# Editing an antibody Fv against a DUF1870 family protein

The target was a DUF1870 family protein from Enterobacteriaceae.

Target sequence: MNRLALIACRRILFLEVEEAATHIAEVSQRTWRYYESGRTQIPATLAEKMEKLMQYHAVIKERMTKDADEHRQKGEGRQVVPYYLTFEDYQKETGLDDVIGFRLDQSVKASLYLEDKVVFY

Starting heavy (HC) and light (LC) chains, each numbered sequentially: VH: QVQLQQSGPRLVRPSQTLSLTCAISGDSIDSDDYDWSWIRQSPSRGLEWLGRTYEFLSLGDDYAVSVKSRITVNPDTSRNQFTLQLNSVTPEDTALYYCARFVPPLVPFGEESHYWGQGTLVTVSS VL: QSALTQPASVSGSPGQSITISCTGTSSFVGNLYGLSWYQQHPDKAPKVLLYEVDKAPSGVSSRFSGSKSGNTASLTISGLQAEDQADYHCSSEVGLTHLVFGGGTKLTVL

The two are predicted to dock like this:
Amino acid sequence: MNRLALIACRRILFLEVEEAATHIAEVSQRTWRYYESGRTQIPATLAEKMEKLMQYHAVIKERMTKDADEHRQKGEGRQVVPYYLTFEDYQKETGLDDVIGFRLDQSVKASLYLEDKVVFY
Amino acid sequence: QVQLQQSGPRLVRPSQTLSLTCAISGDSIDSDDYDWSWIRQSPSRGLEWLGRTYEFLSLGDDYAVSVKSRITVNPDTSRNQFTLQLNSVTPEDTALYYCARFVPPLVPFGEESHYWGQGTLVTVSS
Amino acid sequence: QSALTQPASVSGSPGQSITISCTGTSSFVGNLYGLSWYQQHPDKAPKVLLYEVDKAPSGVSSRFSGSKSGNTASLTISGLQAEDQADYHCSSEVGLTHLVFGGGTKLTVL
């Protein structure tokens, strides 16, 4: 994984630099910015964590796509799903202290919205 | 064959710490393919997932909201085992406690899916 | 109150088919992601019957089948046998790390 792939993966996952640095790599924002600039080599363990997160994104998207497709096949139109704008709203609904889970939820739903599979409430 | 063998006290007094141990054979706790979890069962609450050890990629809360402030699950790689510590217990914590190896959420499920310990009935009483 | 709702009990006669429901009561549990079914005989640990709604591990009888529609999943046991008398639990994945169980259903074979 090179620096460009790292940047692309972080953005696809809707992660801020601080969130990625804290919750994935357990490093400072400064260290994470060094990875993205190419100043510091990306550790193999970080690359493995990012690839695992991309796999999770794919699994979540596949599950939500199946539900949305079934909803439409029943003649009920596009599935209406909640879209959480803040981590606080996500926590209030789920009870989970899970920033990565919150961002994966946002990222997958935005992708399904782009594909005209879902509408938000 | 994966086997999970539980040990620990069956009687704990209110306000004390409940501690249980789960010894693993046929697999390694260092495996990053599985969650090593504690579950309890009571007549009033049914089965209740409590928490897990770290795996290679810990991505969120490792503990159930209902016990998050009182629970710790620790691996012991040198003994190939993991522990449950539940602080400040009350009679509501009386339950049959299981340890288990689960396939983590969002990971493809295999045929060797879940293994459970034998269960330990823990009574919290004065 | 469990976030997954199951009937407290179900009964059937040998040879019949019975169905046990599992309903998610919130937006996060109602998707029933990673929905699994467990069989538990008295004084034994739960044993997985089905995972991902309708898939079975090796060694589980094809008499057990699963389906999902909306926020409700179903376990169907065909050709009911005396040894099927047990407690049945559903579970679902929540977030990245959590599991939630239903309240359980006692199946009686008459």

All structures and binding outcomes here were predicted by computation, and none was measured.

## LC L32G

The LC L32G mutant was predicted to bind more weakly than the starting design. The leucine, in CDR-L1, had made no stable target contact, and glycine only grazed target R63, M64 and D67. However, the binder shifted, LC Y33 lost its packing against target R63 and M64, and HC L57 left target K49, suggesting an indirect cost.

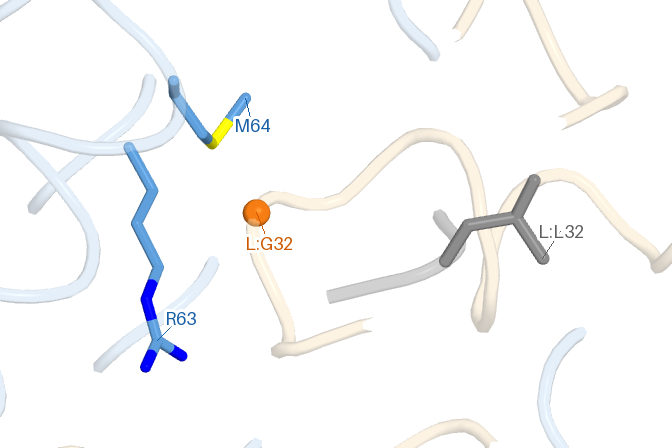
LC L32G near target R63 and M64, with the old binder superposed on the new pose (old side chain gray, new orange, target residues blue). Here and below, any dashes link polar atoms that lie close in one sampled model; the description keeps to bonds found in a majority of the models.

## HC D61E, HC L106V and LC G95P

Combining HC D61E, HC L106V and LC G95P gave a mutant predicted to bind far more weakly. In the parent sequence, HC D61 hydrogen-bonded to the backbone of target D97, HC L106 lay against target Y56 and I60, and LC G95 brushed target L96. No reliable complex emerged, and no single edit could be blamed.

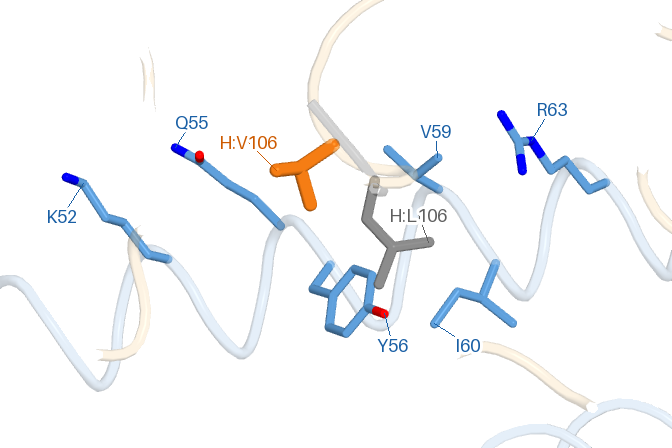
HC L106V with target K52, Q55, Y56, V59, I60 and R63.

## LC G34A

With LC G34A, the Fv was predicted to bind more weakly. This CDR-L1 glycine had lightly touched target R63. The mutant's placement was uncertain, leaving the effect of the added methyl group unexplained.

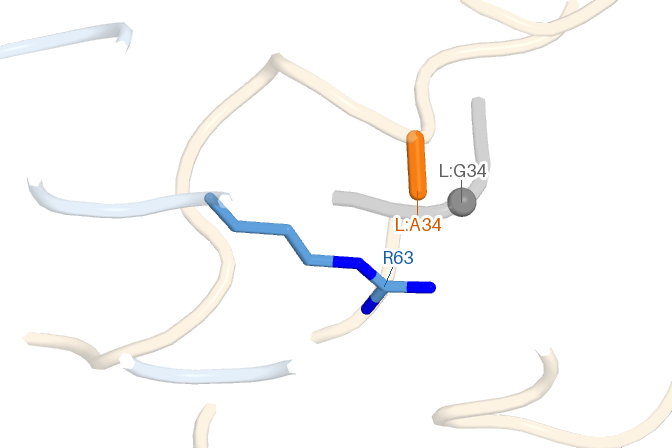
LC G34A beside target R63.

## HC L106Y, LC S27N and LC E93W

The mutant carrying HC L106Y, LC S27N and LC E93W was predicted to bind far more tightly and became the parent sequence. In CDR-H3, tyrosine retained leucine's packing against target Y56 and I60, where a broad ring plausibly suited the aromatic and aliphatic surface. LC N27 lost serine's hydrogen bond to target E93, while LC W93 gave up a salt bridge to target R63 and found no lasting replacement.

As the binder repositioned, HC D33 formed a salt bridge with target K52 and HC L59 reached target L104, although LC K55 approached the similarly charged target K66. LC S69 lost its hydrogen bond to target K74, and LC L96 left target I100. The gain could not be assigned to one edit.

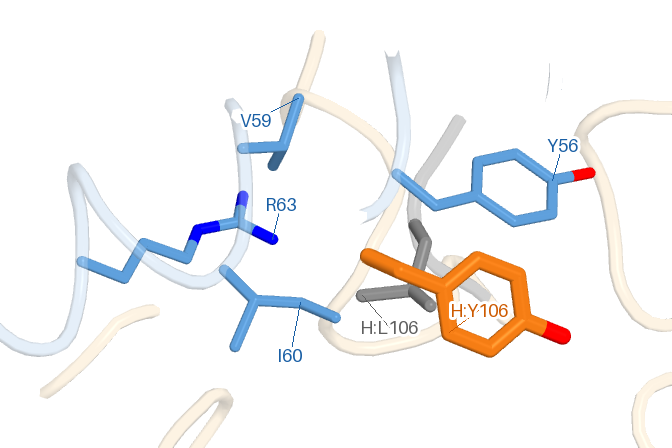
HC L106Y with target Y56, V59, I60 and R63.

## LC L32G

In the new parent sequence, LC L32G left predicted binding essentially unchanged and was not retained. Glycine again skimmed target R63, M64 and D67, whereas leucine had no persistent contact. LC D54 moved near the like charge of target E70, HC L59 left target L104, and LC T97 lost its hydrogen bond to target D98. Neither lost contact appeared essential.

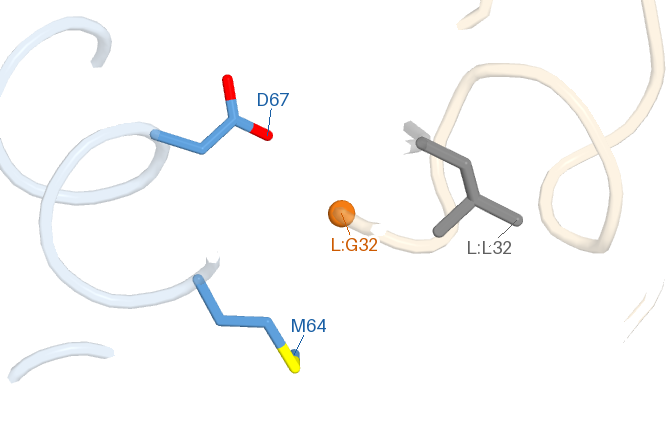
LC L32G near target M64 and D67.

## HC L59Y

The HC L59Y mutant was predicted to bind more weakly. This CDR-H2 leucine had nestled against target Y56, I100 and L104, but tyrosine kept only I100, and LC T97 separated from target D98. The hydrophobic patch probably accommodated leucine better than a longer, rigid ring.

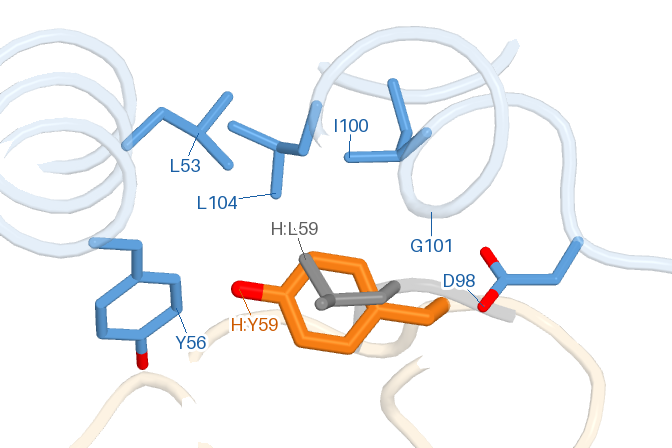
HC L59Y among target L53, Y56, D98, I100, G101 and L104.

## HC P104Q, HC Y106L and HC V107W

Three CDR-H3 edits, HC P104Q, Y106L and V107W, produced an Fv predicted to bind far more weakly. HC Q104 grazed target K52 and Y56 instead of R63, and HC L106 still met target Y56 and I60. HC W107 rested against target K52, losing valine's backbone hydrogen bond to target R63. The binder shifted and HC D61 detached from target D97. An altered loop shape may have contributed, but the edits were not separated.

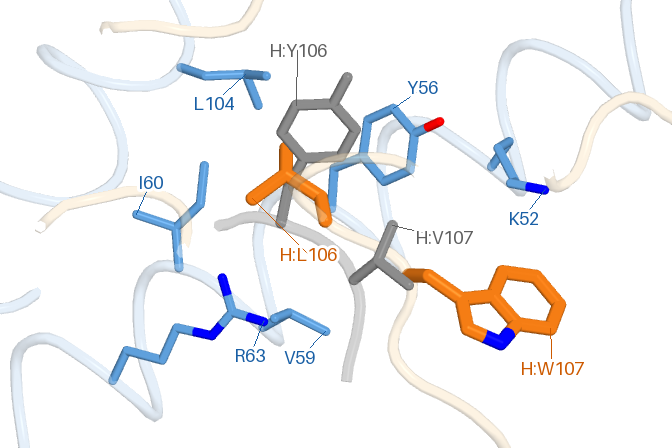
HC Y106L and V107W with target K52, Y56, I60 and R63.

## HC D32T, HC Y106L and LC Y33E

With HC D32T, HC Y106L and LC Y33E together, the mutant was predicted to bind much more weakly. HC D32 had lacked a stable contact, whereas the two tyrosines had covered hydrophobic surface, HC Y106 at target Y56 and I60 and LC Y33 at target M64. Removing both rings was a plausible cause, though no dependable pose was available to support it.

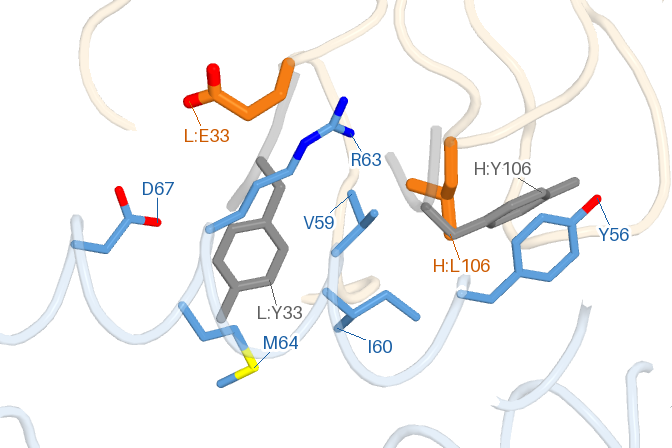
HC Y106L and LC Y33E with target Y56, I60, R63, M64 and D67.

## HC G60N

The Fv bearing HC G60N was predicted to bind more weakly. Glycine had lightly touched target D97 and D98, and asparagine similarly brushed target H23 and D97. Its CDR-H2 neighbours lost more, as HC L57 left target K52 and HC L59 left target Y56 and L104. Glycine may have allowed a backbone shape that seated both leucines.

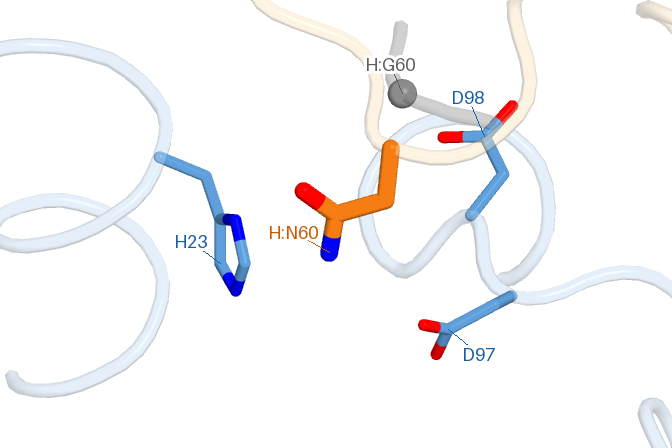
HC G60N near target H23, D97 and D98.

## HC D33E

The HC D33E mutant was predicted to bind about as tightly as the parent sequence, which was kept. Aspartate in CDR-H1 had formed a salt bridge with target K52, while the longer glutamate held no steady contact. That ion pair apparently contributed little, as is common when water competes for the charges.

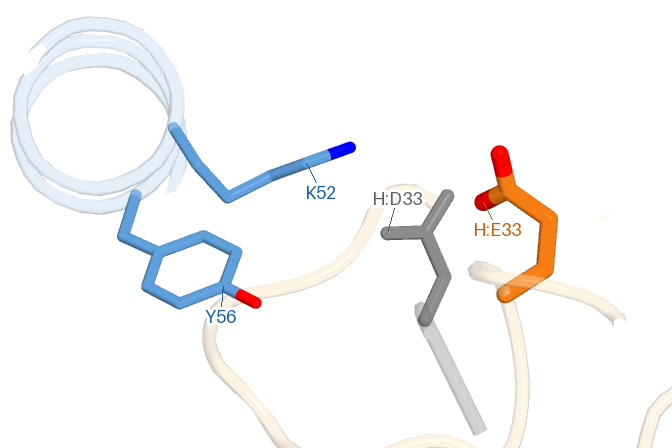
HC D33E beside target K52 and Y56.

## HC L59V, HC P105A and LC T97N

Together, HC L59V, HC P105A and LC T97N yielded a mutant predicted to bind far more weakly. The shorter HC V59 kept target Y56 and I100 but missed L104, HC A105 preserved the backbone hydrogen bond to target R63, and LC N97 lost threonine's contact with target D98. Elsewhere, HC Y106 left target I60, and HC D61 lost its hydrogen bond to target D97 while lying near that residue's negative charge. These secondary changes may have mattered, but could not be traced to one edit.

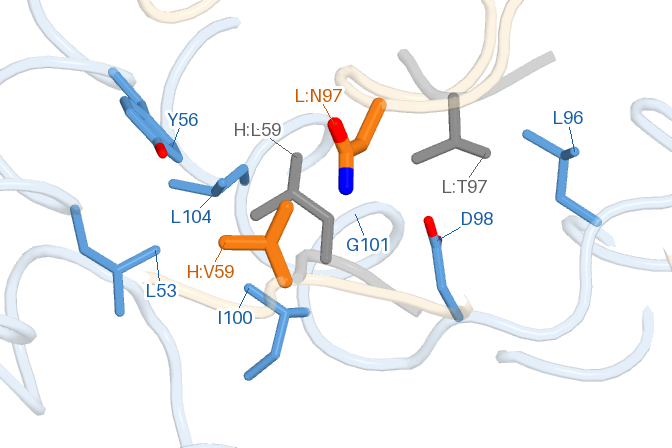
HC L59V and LC T97N with target Y56, D98, I100 and L104.

## HC D61N, LC G95Y and LC L96T

The combination of HC D61N, LC G95Y and LC L96T was predicted to bind much more weakly. HC D61 had lain along target L96, D97 and D98. In CDR-L3, LC G95 had grazed target Y90 and L96, and LC L96 had packed against target I60, G101 and L104. Crowding by tyrosine or lost hydrophobic contact could have contributed, but the mutant could not be placed reliably.

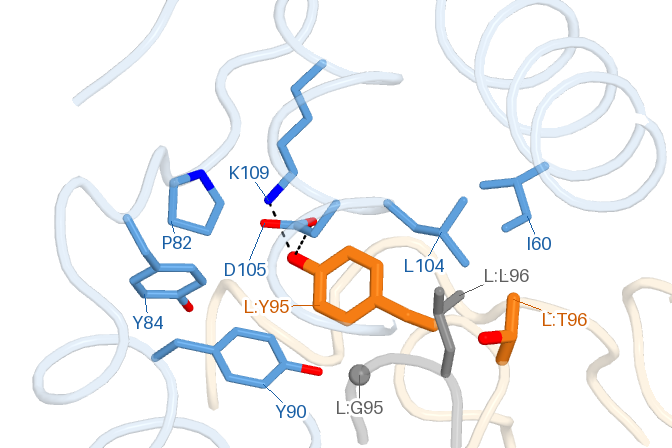
LC G95Y and L96T with target I60, P82, Y84, Y90 and L104.

## HC Y106R, LC S26G and LC Y33D

After HC Y106R, LC S26G and LC Y33D, the Fv was predicted to bind far more weakly. HC R106 retained target Y56 but lost I60, LC D33 lay against target R63 instead of M64, and LC G26 lost a marginal contact with target E93. HC L57 also left target Y56. Charged groups probably substituted poorly for rings on this nonpolar surface, although their individual effects were unresolved.

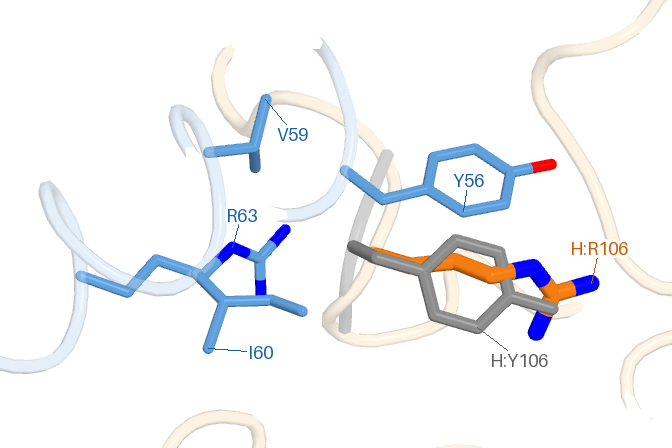
HC Y106R with target Y56, V59, I60 and R63.

## HC Y106E

HC Y106E alone gave a mutant predicted to bind far more weakly. No trustworthy pose was obtained, but the single edit showed that this position mattered. Tyrosine had covered target Y56 and I60, where a carboxylate would presumably offer less packing and be costly to bury.

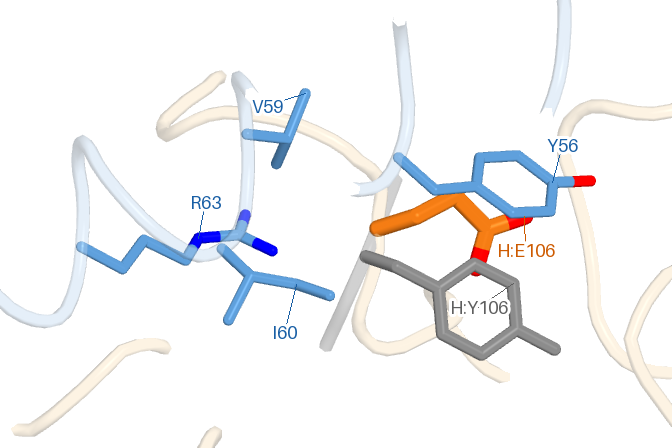
HC Y106E superposed on the earlier design's pose, with target Y56, V59, I60 and R63.

## LC G34A

Made in the current parent sequence, the LC G34A mutant was predicted to bind more tightly and was carried forward. Neither glycine nor alanine consistently touched the target, and the contact gained, HC F56 against target K52, lay on the other chain. The contacts therefore did not directly explain the result. Since the same edit had weakened predicted binding in the starting design, its effect probably depended on the surrounding residues or the shifted pose.

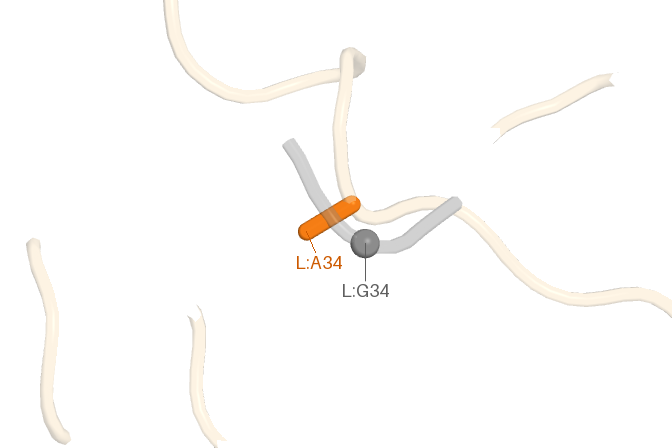
LC G34A, with no target residue close enough to be drawn.

## HC L59W, HC Y106I and LC L32G

The mutant with HC L59W, HC Y106I and LC L32G was predicted to bind far more weakly than the updated parent sequence. HC W59 lost leucine's packing against target Y56, I100 and L104, HC I106 kept target Y56 but not I60, and LC G32 made only glancing contact with target R63 and M64. The binder shifted, restoring the hydrogen bond between LC S69 and target K74 but costing HC D33 its packing against target K52 and Y56. Lost hydrophobic contact was a likely, though not isolated, cause.

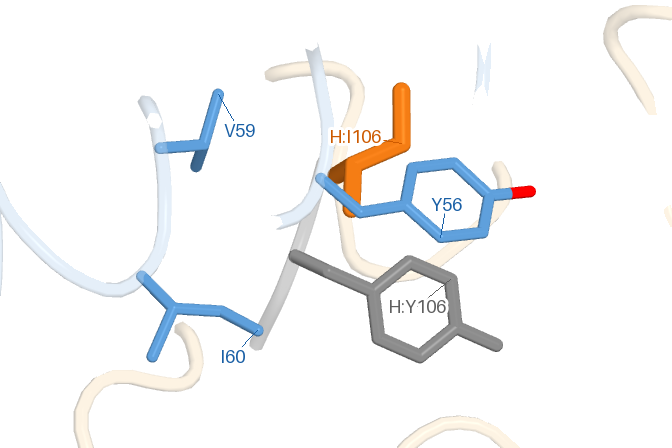
HC Y106I with target Y56, V59 and I60.

## The resulting design and the target's preferences

The best design carried HC L106Y with LC S27N, G34A and E93W, and was predicted to bind far more tightly than the start.

Final sequences: VH: QVQLQQSGPRLVRPSQTLSLTCAISGDSIDSDDYDWSWIRQSPSRGLEWLGRTYEFLSLGDDYAVSVKSRITVNPDTSRNQFTLQLNSVTPEDTALYYCARFVPPYVPFGEESHYWGQGTLVTVSS VL: QSALTQPASVSGSPGQSITISCTGTSNFVGNLYALSWYQQHPDKAPKVLLYEVDKAPSGVSSRFSGSKSGNTASLTISGLQAEDQADYHCSSWVGLTHLVFGGGTKLTVL

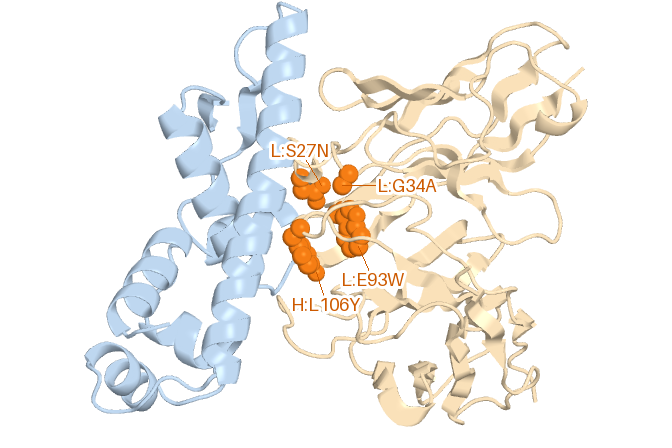
The whole final complex, with the target pale blue, the binder pale orange and side chains differing from the start as orange spheres.

The predictions favored hydrophobic coverage of the target's helical surface around Y56, I60, I100 and L104. Tyrosine was preferred at HC 106 and leucine at HC 59, with glycine beside it at HC 60. LC L96 and LC Y33 extended the packing to target G101 and M64, although both were tested only in combined edits. Alanine at LC 34 helped only once the other three retained edits were present.

Polar contacts surrounded this patch. Target R63 engaged LC E52 and the backbone of HC P105 and V107, target D67 paired with LC K68, and HC D61 hydrogen-bonded to the backbone of target D97. The salt bridge to target K52 appeared dispensable. Overall, the predictions favored keeping this arrangement while avoiding charge at HC 106, bulky rings at HC 59 and, less certainly, acidic residues at LC 33.